Researcher: One residue in this target's binding site has no side chain at all: a glycine, in the loop between two helices. What is the target, and what does a binder find around that glycine?

Modeller: The target is the N-terminal domain of a TrmB-family transcription regulator from a Candidate phyla bacterium. The binder is a minibinder of 84 residues. Here are both sequences.

Target: MTDRKIVTQLIKFGFTVPQAKLYLAGLKLGPELMARLSRQSSVRRTTAYYIMKELMRRGFFSMRKVGKRSYYIATNGKELFKMIRRREKLIKKLLPLLNKLK

Starting design: MSERQKKLARIRELVEFVRENGLKMSAEEARAFERAASSLARKIGLDHLVRAIGSLKDVVIDKDKANIEEVSDILLDLIEEESQ

Predicted starting complex, target first:
Amino acid sequence: MTDRKIVTQLIKFGFTVPQAKLYLAGLKLGPELMARLSRQSSVRRTTAYYIMKELMRRGFFSMRKVGKRSYYIATNGKELFKMIRRREKLIKKLLPLLNKLK
Amino acid sequence: MSERQKKLARIRELVEFVRENGLKMSAEEARAFERAASSLARKIGLDHLVRAIGSLKDVVIDKDKANIEEVSDILLDLIEEESQ
């Protein structure tokens, strides 16, 4: 129940269902290999690699190599909130200029 | 019942059909579901439903029984929240 509620809120935030499930798995497991994230989230491995590229580009994951293994780290909620607050501040400064464009 | 509530009810009916019958659906039928349900969701401005509808179509095409049930139930929860 709690997990499904979190997933529904992530979808409303802007995720697809598999993106939400993969991100939630990352938050729960901490730094992890893709095989473990794929299994925890029930997202197929090939799909998970594809999705991870987008989630990393958007700032929801980062990756660290330890030896030959790649560990994926979900951006925690405090860091996510800081990212959103920075974007809010930017929009507040930008909005008067945009409104002059019509 | 409002036009918005009528559209939500129609989307719910389509999702319930997919939940029950998804393993029996062809890829063409899954895409038809997506077009019909997404058209309704767009008309009422619910982009998050459009995203979730696409996810359901994908798992139907993949014949992923467990995910068909799970994604359908996520969609039904989202629809219920919007109906409140």

Modeller: The glycine is target Gly14. With no side chain there, a binder has the exposed backbone to work with, and binder Arg51 uses it: its side chain hydrogen-bonds to the backbone of target Ile11, Gly14 and Phe15. Nearby, binder Ser55 hydrogen-bonds to the backbone of target Val17. Around the loop the site is strongly basic, with Arg4, Lys5, Lys12 and Lys21, plus small greasy patches at Ile11 and Val17. Everything said here about structure or binding strength is computed; none of it has been measured.

Researcher: Which parts of the binder face those features?

Modeller: Helices 3 and 4. On helix 3, His48 packs against target Ile11 and Lys12, ahead of Arg51 and Ser55. On helix 4, Asn67 hydrogen-bonds to Lys21 and to the backbone of Ser42, Glu70 forms a salt bridge with Lys21, and Val71 packs on Val17. Further along, Asp73 and Asp77 pair with Arg4, Ile74 packs on Arg4, Leu78 covers Thr8, Ile11 and Lys12, and Glu81 pairs with Lys5 and Lys12.

Researcher: Start with helix 3. What does p.His48Met do, trading a ring for a flexible chain?

Modeller: Predicted binding is weaker, so the starting design remains the working design. His48 touches both Ile11 and Lys12 of the target, while Met48 keeps only Lys12. A flat aromatic ring may simply suit this spot better than a flexible chain.

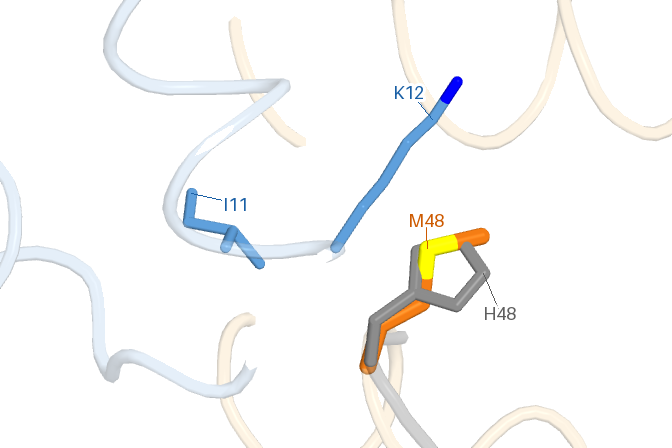
Close-up of p.His48Met, with the old side chain in gray, the new one in orange and target residues Ile11 and Lys12 in blue. Only one of the repeated predictions is pictured each time, with dashes for its possible hydrogen bonds; a bond that most other predictions lack is treated as absent in the text.

Researcher: Now helix 4, with two conservative mutations: p.Ile74Leu + p.Asp77Glu. One reshapes a greasy side chain and the other lengthens an acid.

Modeller: This variant is also predicted to bind more weakly, and it is not kept. Leu74 still packs on target Arg4 and adds Val7, and Glu77 still pairs with Arg4. What disappears is the salt bridge from neighbouring binder Asp73 to Arg4. Losing that charge pair may outweigh the extra greasy contact, though the two mutations can't be judged separately.

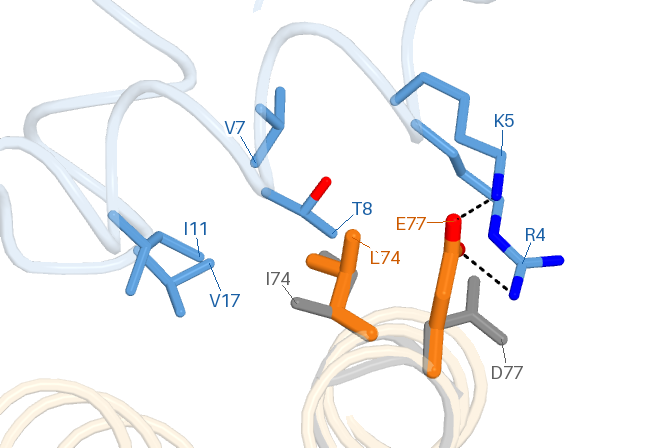
Close-up of p.Ile74Leu + p.Asp77Glu, with target residues including Arg4, Val7 and Thr8.

Researcher: What if two acids on helix 4 go at once, in p.Asp77Tyr + p.Glu81Gly?

Modeller: Weaker again in the predictions, so the working design is unchanged. Tyr77 gives up the salt bridge with target Arg4 and packs on Thr8 instead. Gly81 has no side chain to replace Glu81's salt bridges with Lys5 and Lys12. The likely cost is lost charge pairing on a basic surface, but this variant doesn't show which mutation matters more.

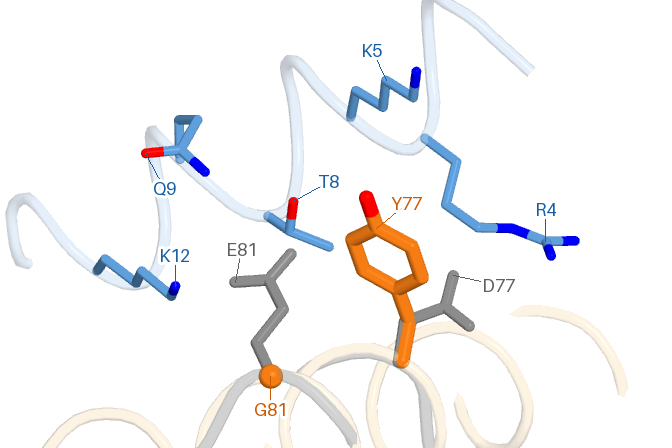
Close-up of p.Asp77Tyr + p.Glu81Gly, with target residues including Arg4, Thr8 and Lys12.

Researcher: Next is p.Ala52Gly + p.Asp77Glu, which pairs a small trim on helix 3 with the longer acid on helix 4.

Modeller: The prediction is weaker binding, and the variant is dropped. Ala52 only grazes target Val17, and Gly52 loses even that. Glu77 leaves Arg4 and pairs with Lys5. An acid still meets a base, so the contacts give no clear reason for the loss, and neither mutation can be singled out.

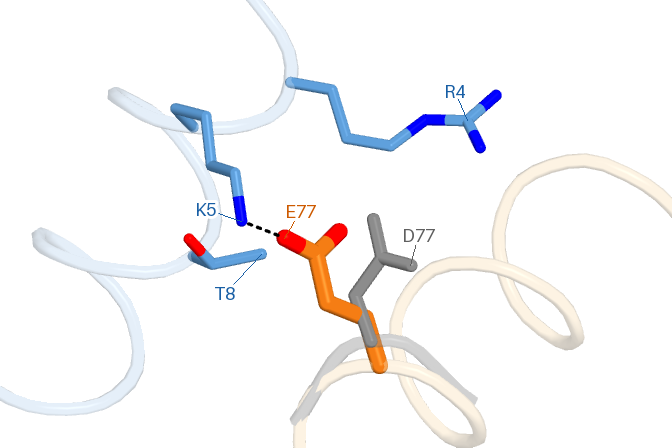
Close-up of p.Asp77Glu, with target residues Arg4, Lys5 and Thr8.

Researcher: Back to the loop. How does p.Arg51Val + p.Glu70Ala fare, with two charged side chains becoming small and greasy?

Modeller: Predicted binding is much weaker, and the working design stays as it is. Arg51 supplies the hydrogen bonds to the backbone of Ile11, Gly14 and Phe15, and Glu70 the salt bridge with Lys21. The model can't place this variant reliably on the target, so its new contacts can't be read. Neither valine nor alanine has a side chain able to make those polar bonds, which probably hurts, but the share of each mutation is unknown.

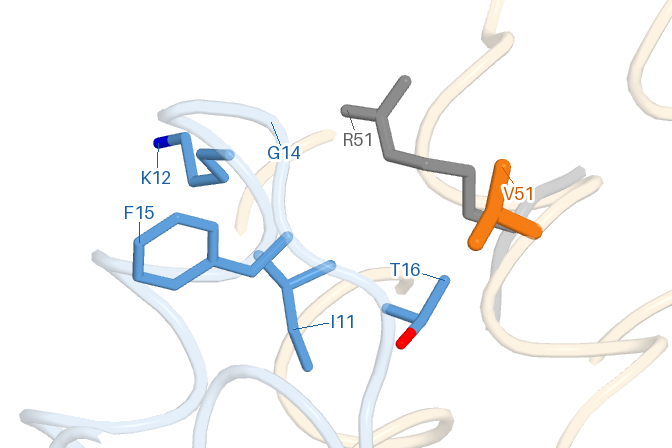
Close-up of p.Arg51Val, with target residues including Ile11, Gly14 and Phe15.

Researcher: Consider helix 1, away from the interface. What does p.Phe17Tyr do, adding one hydroxyl group?

Modeller: Predicted binding is stronger, and p.Phe17Tyr joins the working design. Neither Phe17 nor Tyr17 has a lasting contact with the target, so the contacts don't explain the gain. Any effect would have to be indirect.

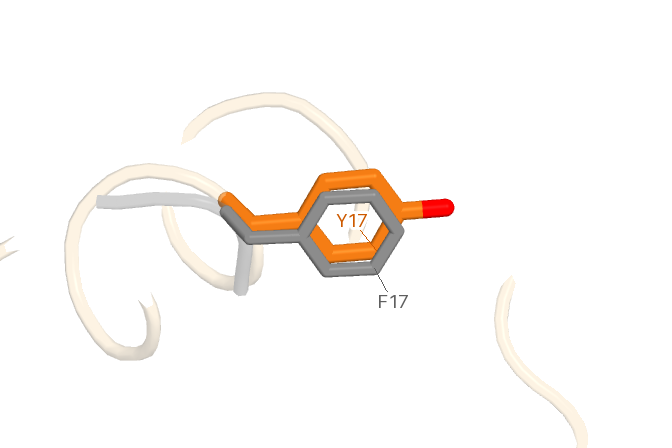
Close-up of p.Phe17Tyr, with no target residue close enough to be drawn.

Researcher: Also on helix 1, p.Glu20Lys reverses a charge. Does a basic target notice?

Modeller: Hardly: predicted binding is about unchanged, and the mutation is not carried forward. Neither Glu20 nor Lys20 touches the target. At that distance, the charge probably has little influence.

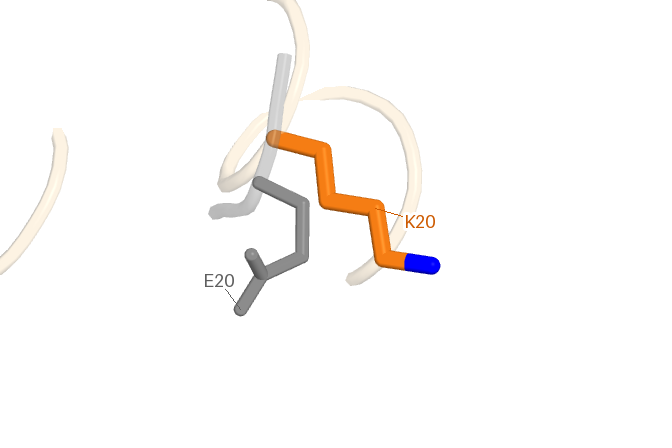
Close-up of p.Glu20Lys, with no target residue close enough to be drawn.

Researcher: Return to position 48 on helix 3, this time with p.His48Leu. Leucine is greasy, and so is target Ile11.

Modeller: Even so, predicted binding is much weaker, and the working design keeps His48. Leu48 makes only slight contact with Ile11 and Lys12. Elsewhere, binder Arg51 loses its hydrogen bond to the backbone of Phe15 and Leu78 loses its packing on Ile11, while binder Asp62 gains contact with target Arg44. As with methionine, the missing ring is a plausible cause; greasiness alone doesn't rescue the position.

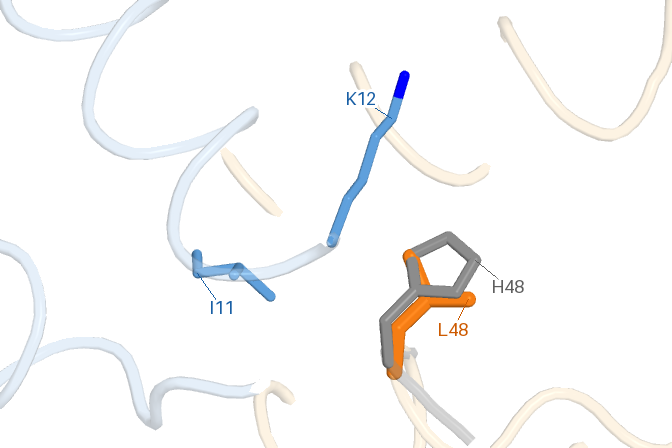
Close-up of p.His48Leu, with target residues Ile11 and Lys12.

Researcher: And p.Glu16Arg, another charge reversal on helix 1?

Modeller: No real change in predicted binding, so the working design keeps Glu16. Like position 20, position 16 makes no steady contact with the target before or after the mutation, and its charge is probably too remote to count.

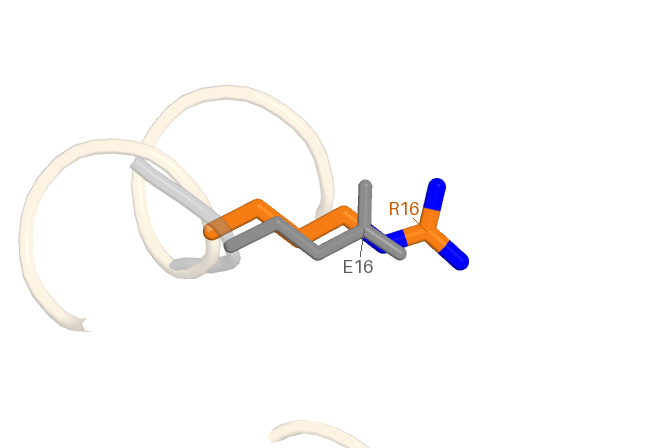
Close-up of p.Glu16Arg, with no target residue close enough to be drawn.

Researcher: Tyrosine at position 77 has so far appeared only alongside a second mutation. What about p.Asp77Tyr alone?

Modeller: Predicted binding comes out about the same, and Asp77 stays in the working design. The salt bridge with target Arg4 is gone, as is Ile74's packing on Arg4, while Tyr77 packs on Thr8. The new aromatic contact may roughly offset those losses. This also makes the loss of Glu81 the likelier problem in the earlier pair with p.Glu81Gly, although that pair was modelled before p.Phe17Tyr was added.

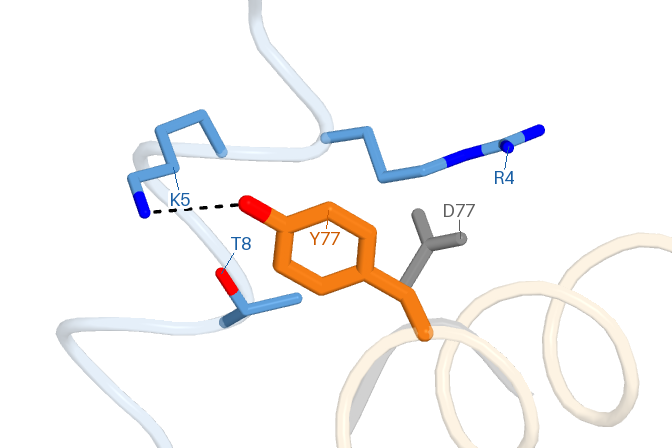
Close-up of p.Asp77Tyr, with target residues Arg4, Lys5 and Thr8.

Researcher: Now p.Ser55Gln + p.Ile74Asp, a longer polar side chain on helix 3 and an acid in place of a greasy residue on helix 4.

Modeller: The predicted loss is large, and the working design is kept. Ser55 hydrogen-bonds to the backbone of target Val17 and packs against that residue, while Ile74 packs on Arg4. The variant has no trustworthy modelled placement, so its replacement contacts are unknown. Glutamine's extra bulk may not fit where serine does, but p.Ile74Asp could be equally to blame.

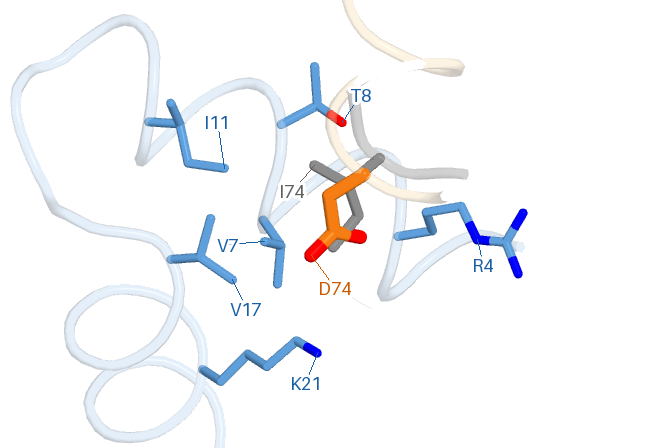
Close-up of p.Ile74Asp, with target residues including Arg4, Val7 and Thr8.

Researcher: What about p.Asp77Glu + p.Glu81Lys, which keeps one acid and turns the other into a base?

Modeller: Predicted binding is weaker, and neither mutation is retained. In the working design, Asp77 pairs with target Arg4 and Glu81 with Lys12. Glu77 now only brushes Arg4, Lys5 and Thr8, and Lys81 has slight contact with Thr8 and Gln9. A positive charge at 81 faces a basic surface, so repulsion is a reasonable suspicion, though the pair doesn't isolate it.

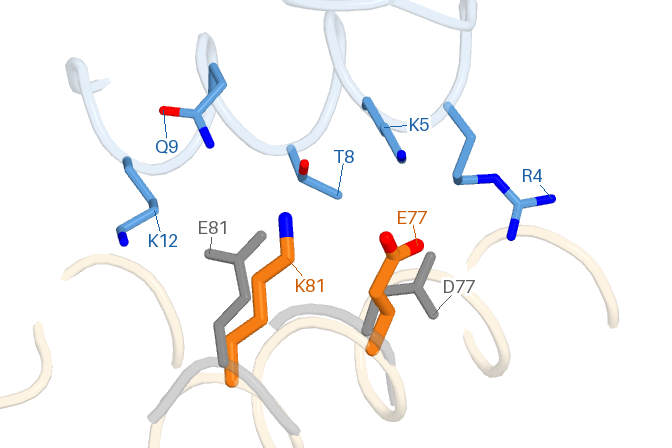
Close-up of p.Asp77Glu + p.Glu81Lys, with target residues including Arg4, Lys5 and Lys12.

Researcher: Take position 55 by itself, then: p.Ser55Ala removes just the hydroxyl.

Modeller: That variant is predicted to bind more weakly, so Ser55 remains. Ala55 still packs on target Val17 but can't make the side-chain hydrogen bond to its backbone. Binder Val71 also loses its packing on Val17, while Glu81 gains a hydrogen bond to Gln9. The missing hydroxyl is the simplest explanation.

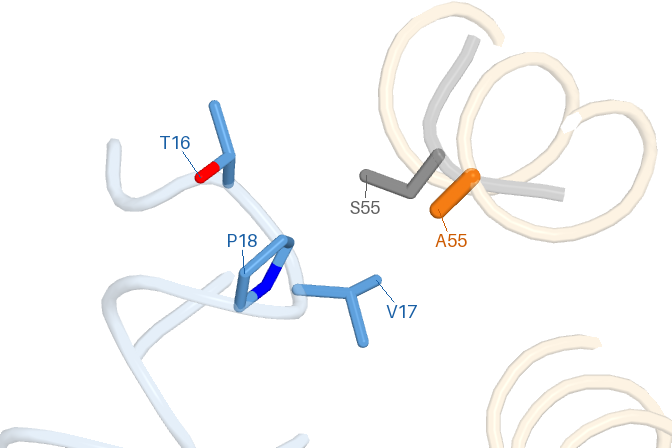
Close-up of p.Ser55Ala, with target residues Thr16, Val17 and Pro18.

Researcher: On helix 4, what comes of p.Glu69Lys + p.Val71Thr?

Modeller: Predicted binding is stronger, and both mutations enter the working design. Residue 69 has no steady contact with the target as either glutamate or lysine. Thr71 packs on target Val17 just as Val71 does. The contacts therefore don't account for the improvement, and neither mutation can claim it.

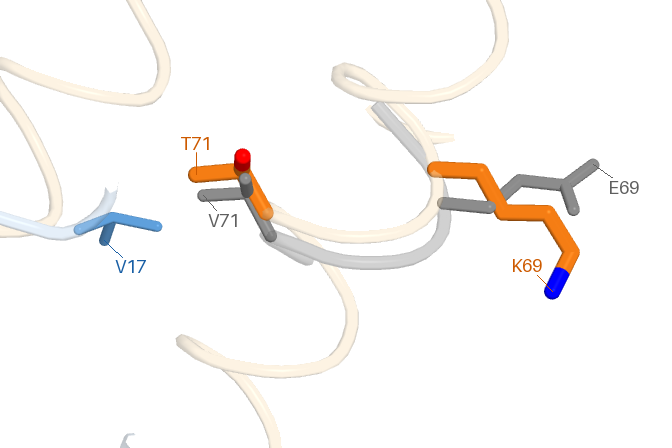
Close-up of p.Val71Thr + p.Glu69Lys, with target residue Val17.

Researcher: Two tyrosines next, one on each interface helix: p.His48Tyr + p.Thr71Tyr.

Modeller: Stronger predicted binding again, and both tyrosines are carried forward. Tyr48 keeps the packing on target Ile11 and Lys12 that His48 has. Tyr71 still covers Val17 and now reaches Pro18 and Lys21 too. The broader contact of a large aromatic side chain at 71 probably helps, but the two mutations are not separated.

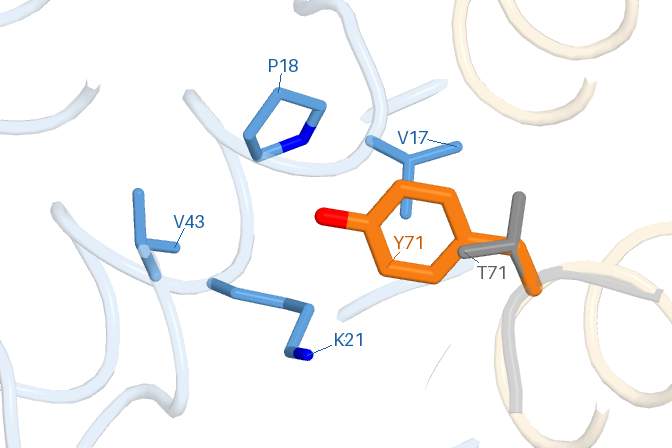
Close-up of p.Thr71Tyr, with target residues Val17, Pro18, Lys21 and Val43.

Researcher: And p.Arg51Ile + p.Tyr71Arg, which removes one arginine and introduces another?

Modeller: Predicted binding is much weaker, and the working design keeps Arg51 and Tyr71. Those two supply the hydrogen bonds to the loop backbone and the packing on Val17, Pro18 and Lys21. Once more the model gives no dependable placement, so the new contacts stay unknown. Isoleucine can't replace arginine's side-chain hydrogen bonds, a likely part of the loss, but p.Tyr71Arg may contribute too.

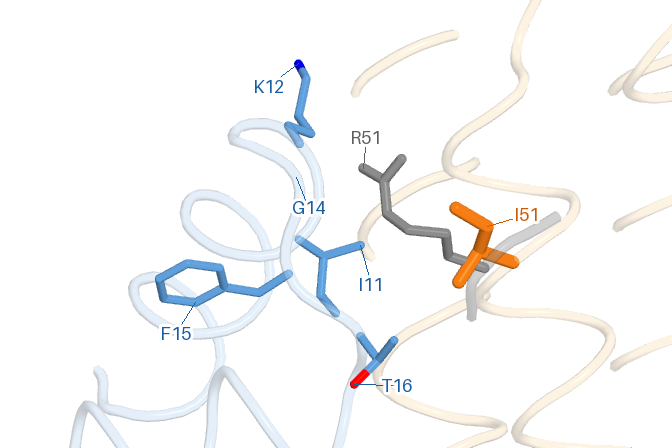
Close-up of p.Arg51Ile, with target residues including Ile11, Gly14 and Phe15.

Researcher: Which design is best overall, and how does it differ from the start?

Modeller: It is the working design with p.Phe17Tyr + p.His48Tyr + p.Glu69Lys + p.Val71Tyr. Its predicted binding is much stronger than the starting design's, and its modelled interface is confident.

Final design: MSERQKKLARIRELVEYVRENGLKMSAEEARAFERAASSLARKIGLDYLVRAIGSLKDVVIDKDKANIKEYSDILLDLIEEESQ

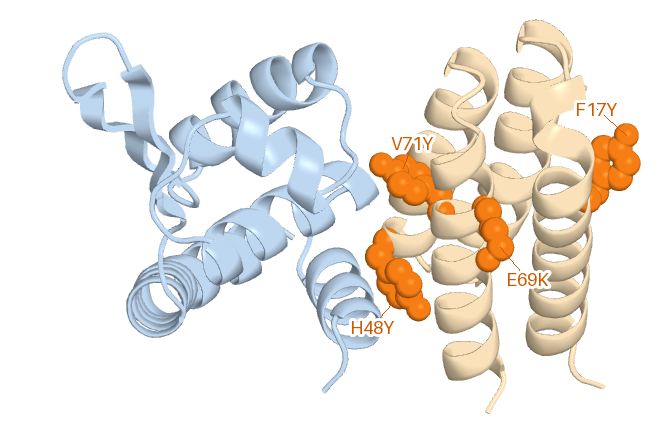
The whole final complex, with the target in pale blue, the binder in pale orange and the side chains that differ from the start as orange spheres.

Researcher: So what does this target want from a binder?

Modeller: The predictions favor a polar anchor at the loop. Position 51 appears to need arginine, which bonds to the backbone around Gly14; both variants replacing it with a greasy residue fare much worse, though each carries a second mutation. Position 55 favors a small side chain with a hydroxyl, since alanine alone weakens predicted binding.

Position 48 favors an aromatic ring against Ile11 and Lys12: methionine and leucine both lose ground, while tyrosine appears in an improved pair. Position 71 favors a side chain that packs on Val17, and tyrosine extends that cover to Pro18 and Lys21.

Facing the basic patch, acids make sense at 70 and 81, though their replacements were modelled only in pairs. Avoid lysine or glycine at 81. Position 77 is more tolerant: tyrosine alone is neutral, while glutamate appears only in weaker pairs. At 74, keeping isoleucine is the cautious choice, because leucine and aspartate were never modelled alone.

Away from the interface, charge reversals at 16 and 20 do little, yet p.Phe17Tyr improves the prediction without touching the target. Contacts explain much of this site, but not all of it.